# Shaping a minibinder for an archaeal MIP18 family-like protein

A glutamate sits in a loop between a proline and an isoleucine, a negative charge with nonpolar neighbours on both sides. It belongs to our target, a MIP18 family-like domain-containing protein from Archaea.

The target sequence, which may be a single domain of that protein, is: MVDPQDLERKVLEALRTVIDPEIGISIVDMGLIREITADEEGNVHIKMTLTTPGCPLMNLLLLSAEEAAKSVEGVKNVKVELVF

The starting design is a 94-residue minibinder: SDYEELLETENGRKLIKLAKKMHRTLKRGEEIPEEDEEEFRELAKKVAGDYEYEHGIFKSAVRLKSLPPIYYPAIYLVIRNEYGEIIARLAVEN

Predicted structure:
Amino acid sequence: MVDPQDLERKVLEALRTVIDPEIGISIVDMGLIREITADEEGNVHIKMTLTTPGCPLMNLLLLSAEEAAKSVEGVKNVKVELVF
Amino acid sequence: SDYEELLETENGRKLIKLAKKMHRTLKRGEEIPEEDEEEFRELAKKVAGDYEYEHGIFKSAVRLKSLPPIYYPAIYLVIRNEYGEIIARLAVEN
């Protein structure tokens, strides 16, 4: 049972657990999440940004966001795209 | 305590109150008066004193495929000592 709108909302809530380790603030509360889209097959696409280009923690944050989104029931595939 | 002491001051309490007010305004999709943004910056500087700090005020919205965007504004302050360690932080939760 995959409702894309419900999935997108659950993914957003899961992303609240992803903490920027240098700042100690959720990437959601830092305003880094720009877009979440899901389809009926459980494919999720996340667009997120960073406050500083070239952040040394960029790959960690992208991976953490991917893993958090994958943890949501109904998610089959996750793509995290960095946007500016 | 490290970060709570800086925020438990007169200026810290004013900053938290202003941050919450600004967050509510942005959550409604409205613009923050320039006076409030300037006051936030001034209070952040006073709270940080000689310490290094960074802040963010962003009218962020999460776009969803088929629904109106969800406003998820970001208002935060981070203060660091001379060793780069965080000694105070404020983030308004969504």

The structures and outcomes here are all computational predictions, not measurements. Each step mutates the incumbent, the best binder so far, and is judged against it. Mutated positions always belong to the binder.

## The binder's strands

What is your call on R to Y at position 89: keep, cut, or indifferent? Cut; predicted binding worsens. The mutation replaces a flexible, positive side chain on the binder's third strand with a neutral aromatic ring. Neither version has a reliable placement on the target, so contacts cannot explain the loss. The starting design remains the incumbent.

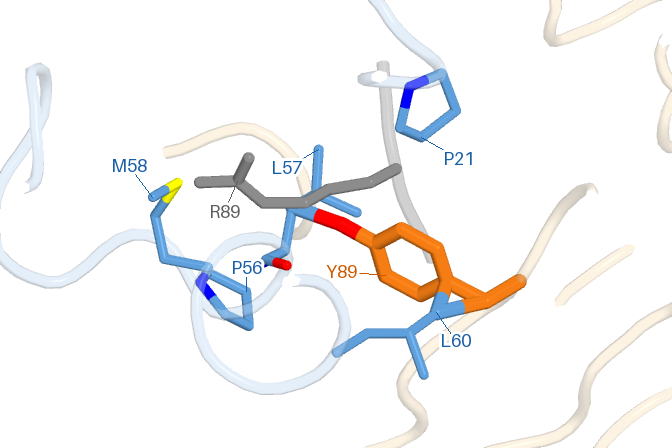
R to Y at position 89, with the old binder laid onto the new pose, shows the old side chain in gray, the new one in orange and target P21, P56, L57, M58 and L60 in blue. Here and below, any dashes link polar atoms that lie close in one sampled model; the text counts only contacts that most of the models share.

Does E to P at position 54, together with V to D at position 92, do anything to binding at all? Yes, it is predicted to weaken it, and both mutations are dropped. The binder's placement is uncertain before and after. Both positions lie in strands, where proline lacks the backbone NH used for pairing and aspartate is generally less at home than valine. A disturbed sheet is plausible, but neither mutation can be blamed individually.

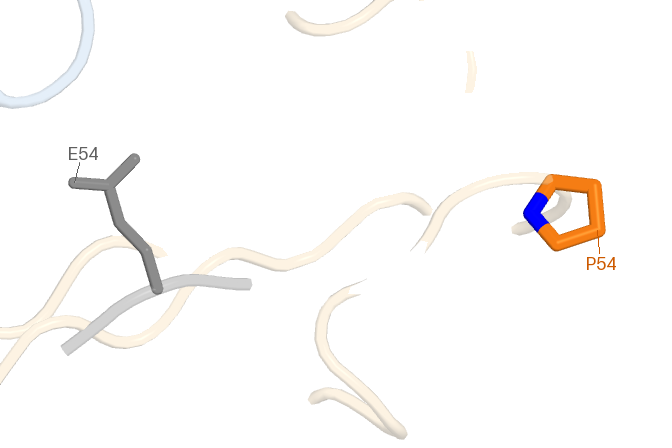
E to P at position 54 is shown with the old binder laid onto the new pose and no target residue near enough to draw.

## The binder loop beside a target helix

What is the binding outcome of L to M at position 64? No meaningful shift is predicted. The leucine has no dependable contacts to compare, while the longer, more flexible methionine lies against target E8 and L12. Reaching that helix brings no clear advantage in this design, so the incumbent keeps its leucine.

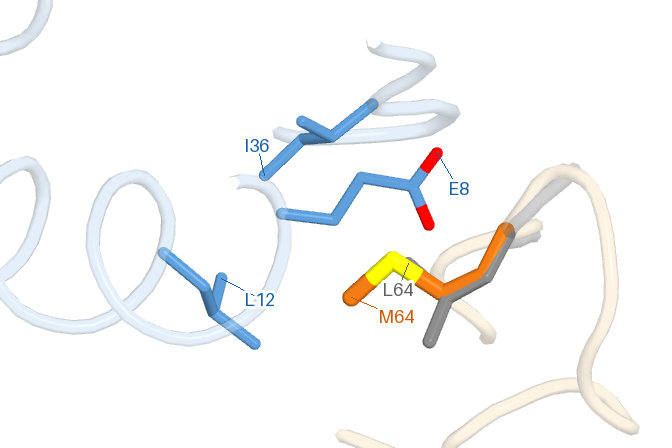
L to M at position 64 is shown with target E8, L12 and I36.

Would you expect L to T at position 67 to destabilise the binder–target complex? No, its computed stability stays about the same. The smaller, polar threonine rests against target Q5, whereas the leucine cannot be placed with confidence. Threonine is a reasonable neighbour for glutamine, but there is no gain to carry forward.

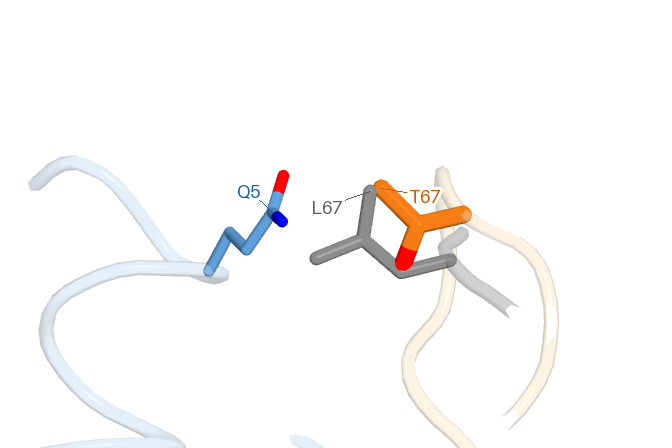
L to T at position 67 is shown with target Q5.

## The binder's sheet and adjoining loops

Does E to F at position 54 leave binding unchanged? Yes, essentially unchanged in the prediction. An acid on the first strand becomes a large hydrophobic ring, yet neither version settles convincingly on the target. Contacts offer no explanation, and the glutamate stays.

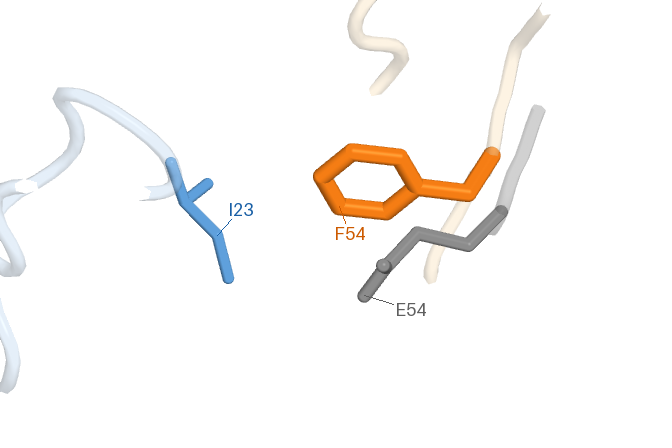
E to F at position 54 is shown with target I23.

Keep, cut, or indifferent: what do you make of E to D at position 93? Indifferent; modelled binding is flat. This loop residue loses one carbon of reach and retains its negative charge. The docking remains uncertain with either acid, and the incumbent stands.

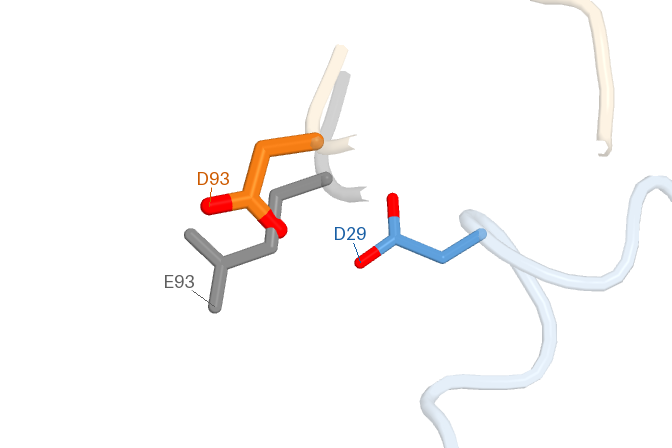
E to D at position 93 is shown with target D29.

Does R to H at position 63 have any effect on binding? Not really; it is predicted to be neutral. A long, positive side chain in a loop gives way to a shorter, mostly uncharged ring. Neither has trustworthy contacts to interpret, and the arginine is retained.

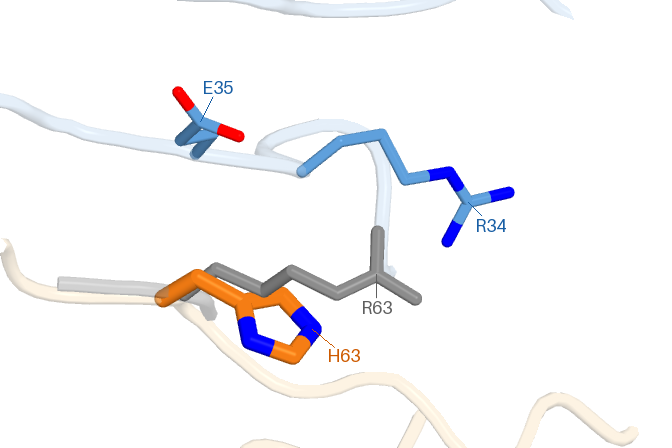
R to H at position 63 is shown with target R34 and E35.

What happens to binding with Y to F at position 76? The prediction shows no real shift. The mutation removes a hydroxyl from a ring on the second strand. The tyrosine's partners are uncertain at this stage, while the phenylalanine meets target I23 and I25. These nonpolar residues suit an aromatic ring, but losing the hydroxyl offers no evident benefit, so the tyrosine stays.

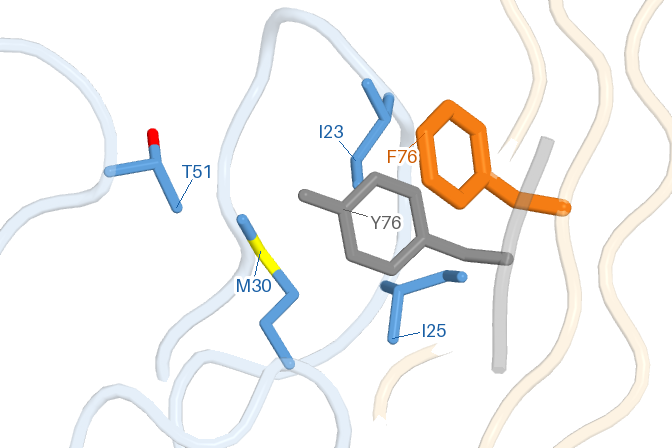
Y to F at position 76 is shown with target I23, I25, M30 and T51.

Would you expect L to A at position 64, with S to V at position 66, to destabilise the complex? Yes, the modelled complex is less stable, and the pair is discarded. Neither design yields a reliable arrangement. Alanine removes hydrophobic bulk, while valine puts a branched, nonpolar group where a small polar one sat. Either could upset this loop, and the step does not separate them.

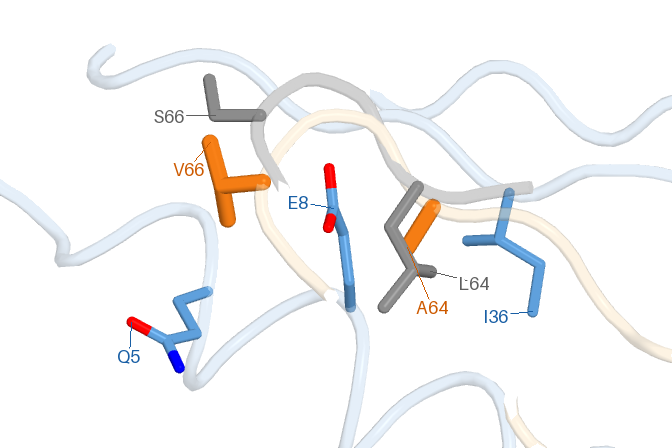
L to A at position 64 and S to V at position 66 are shown with target Q5, E8 and I36.

Does F to T at position 58, with E to H at position 93, leave binding unchanged? No, predicted binding goes up, and this double mutant becomes the incumbent. Where the starting design has no settled placement, binder T58 now hydrogen-bonds to the backbone of target M30, and binder H93 lies against target I25 and D29.

Threonine supplies a hydroxyl that phenylalanine lacks. Histidine removes a negative charge beside a target acid, which may explain why the earlier aspartate at position 93 achieves little. Both ideas are inferences, and the credit belongs to the pair.

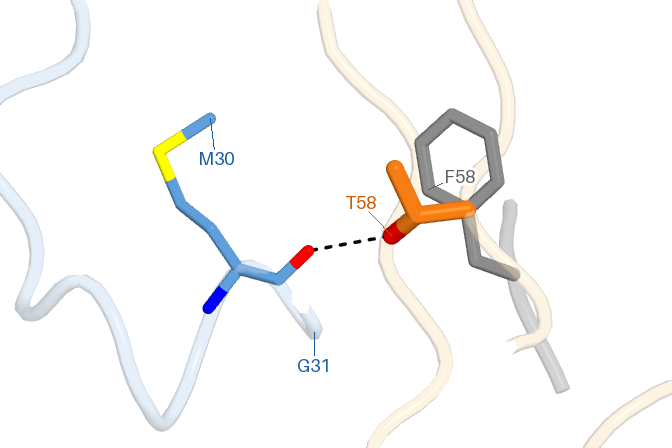
F to T at position 58 is shown with target M30 and G31.

## The binder's central loop and first helix

What is your call on K to L at position 65 plus L to V at position 67: keep, cut, or indifferent? Cut; predicted binding worsens sharply. In the incumbent, the backbone of binder K65 hydrogen-bonds to target E8, and binder L67 leans on target R9. The variant no longer docks convincingly.

Leucine could make the same backbone bond, but it removes a positive charge near an acid. Valine shortens and branches the side chain at position 67, although the similarly shaped threonine is tolerated in the starting design. Either mutation, or both, could be responsible.

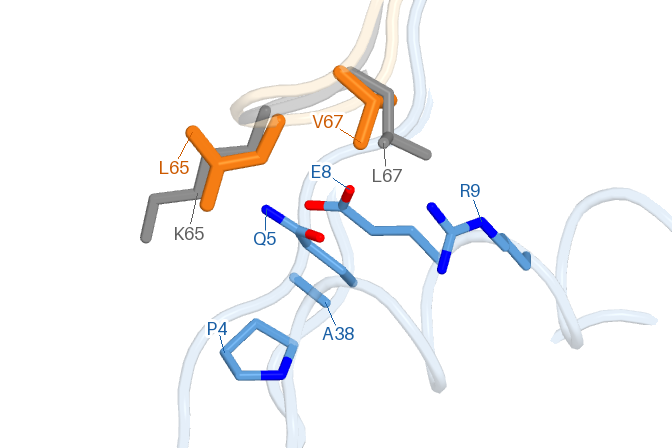
K to L at position 65 and L to V at position 67 are shown with target P4, Q5, E8, R9 and A38.

Does T to I at position 25 do anything to binding at all? Not really; the computed effect is neutral. This position in the binder's first helix makes no consistent contact with the target as either residue. Elsewhere, binder Y76 gains packing against target M30, while binder E54 comes close to the like-charged target E22. Those changes may offset each other, and the mutation is not adopted.

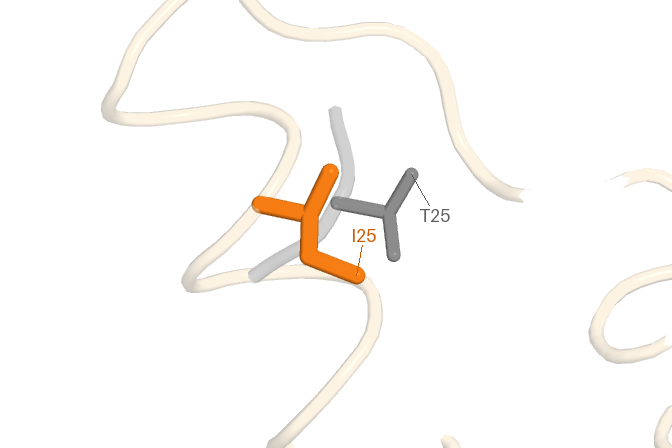
T to I at position 25 is shown with no target residue close enough to draw.

## The target's strand and glutamate loop

What is the binding outcome of R to V at position 63 combined with A to R at position 91? A large predicted reduction, so the incumbent stands. Binder R63 pairs its backbone with those of target R34 and I36 and rests against target E35, while binder A91 sits against target I25. With both mutations, the placement becomes unreliable.

A long, charged arginine may fit poorly where alanine meets a hydrophobic residue, and valine may disturb the backbone pairing. Histidine's neutral result at position 63 comes from a different background, so it cannot tell us which mutation does the damage.

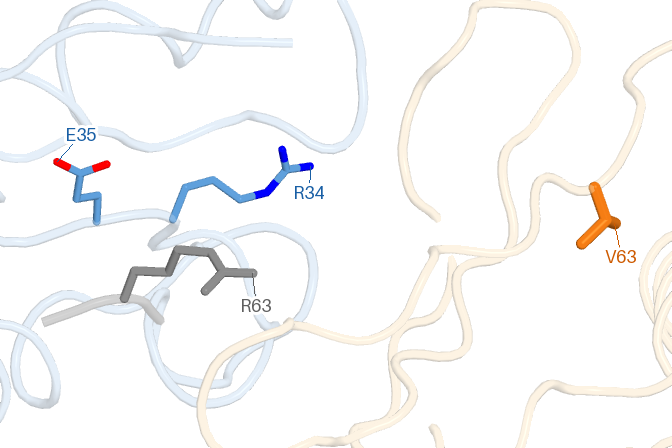
R to V at position 63 is shown with target R34 and E35, with the variant laid onto the earlier design's pose.

Would you expect I to H at position 86 to destabilise the complex? Yes, it is predicted to be far less stable, and the mutation is rejected. Binder I86, in a loop, presses against target E22, whereas the histidine variant has no dependable binding arrangement. Histidine might look a natural partner for an acid, but glutamate also has a nonpolar stem. Isoleucine may cover that stem in a way that a flat, polar ring cannot.

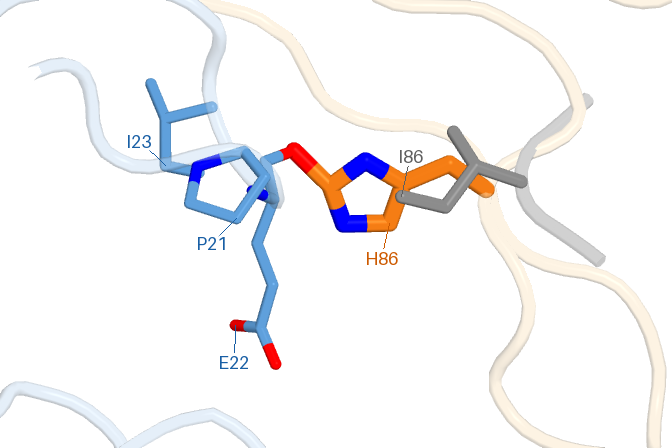
I to H at position 86 is shown with target P21, E22 and I23.

## Along the target's first helix

Does L to M at position 64, now alongside binder T58 and H93, leave binding unchanged? No, modelled binding goes up, and the methionine joins the incumbent. Leucine touches target I36; methionine keeps that contact and also reaches target E8. Nearby, binder V62 gains packing against target I36.

The flexible side chain seems to bridge the target's helix and strand. The same mutation is neutral in the starting design, so its extra reach may pay only once the rest of the binder is well seated.

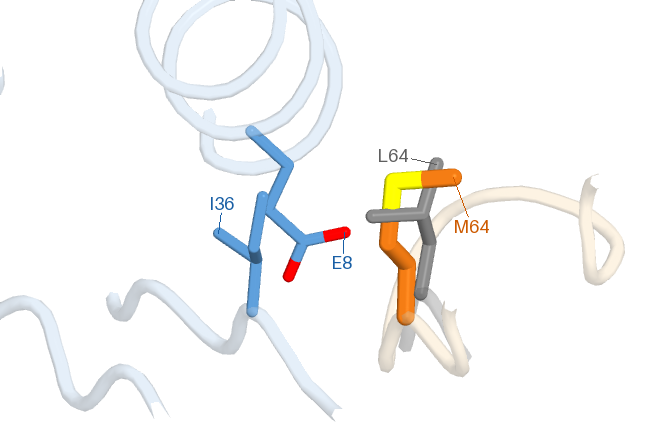
L to M at position 64 is shown with target E8 and I36.

Keep, cut, or indifferent: how do you call N to D at position 94? Keep; predicted binding improves, and the mutation is carried forward. The binder's terminal asparagine only grazes target D29, whereas the aspartate hydrogen-bonds through its backbone to target R16. The added negative charge may draw the chain end away from the acid and toward the arginine.

The interface also adjusts elsewhere. Binder T58 gains packing with target D29 and a hydrogen bond to its backbone, and binder R63 regains contact with target E35. Binder E54 loses a hydrogen bond to target T52, and binder S60 loses both its hydrogen bond and its packing with target R34. The benefit may therefore extend beyond the terminus.

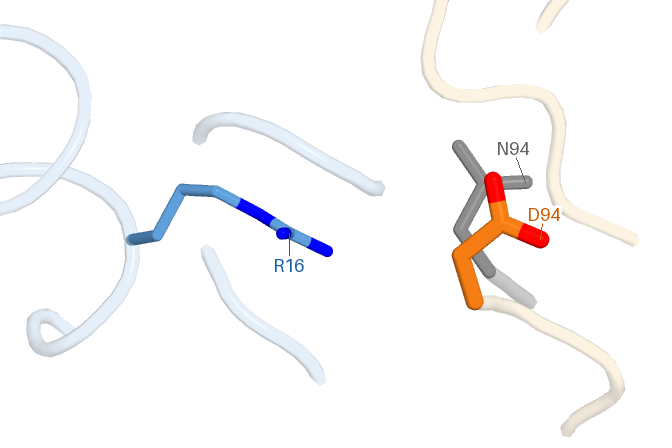
N to D at position 94 is shown with target R16, with the old binder laid onto the new pose.

## The whole interface

The best design overall carries F to T at position 58, L to M at position 64, E to H at position 93 and N to D at position 94. It is predicted to bind far better than the start, and its interface is modelled with confidence.

Its sequence is: SDYEELLETENGRKLIKLAKKMHRTLKRGEEIPEEDEEEFRELAKKVAGDYEYEHGITKSAVRMKSLPPIYYPAIYLVIRNEYGEIIARLAVHD

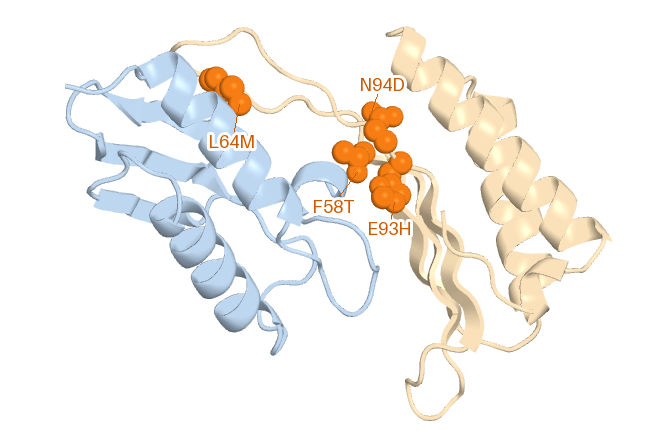
The whole final complex is shown with the target in pale blue, the binder in pale orange and the side chains that differ from the start as orange spheres.

Along the target's first helix and neighbouring strand, the predictions favor a binder loop that combines backbone hydrogen bonds with hydrophobic packing. Binder R63 pairs with the backbone of target R34 and I36, while the backbones of binder K65 and S66 bond to target E8. Binder V62 and M64 cover target L12 and I36, supported along the helix by binder L67, I70 and Y72. Position 64 does best with a long, flexible, nonpolar side chain.

Around target D29 and M30, they favor a small hydroxyl-bearing residue at position 58 together with histidine at position 93, plus an acid at position 94 near target R16. At the glutamate loop, binder Y76 and V78 supply nonpolar surface for target I23. Target E22 receives a salt bridge from binder R80, a hydrogen bond to its backbone from binder R89 and packing from binder I86.

The predictions argue against histidine at position 86 and tyrosine at position 89. With the caution due to paired mutations, they also disfavor strand-disrupting residues at positions 54 and 92, valine at 63 with a bulky charge at 91, alanine at 64 with valine at 66, and leucine at 65 with valine at 67.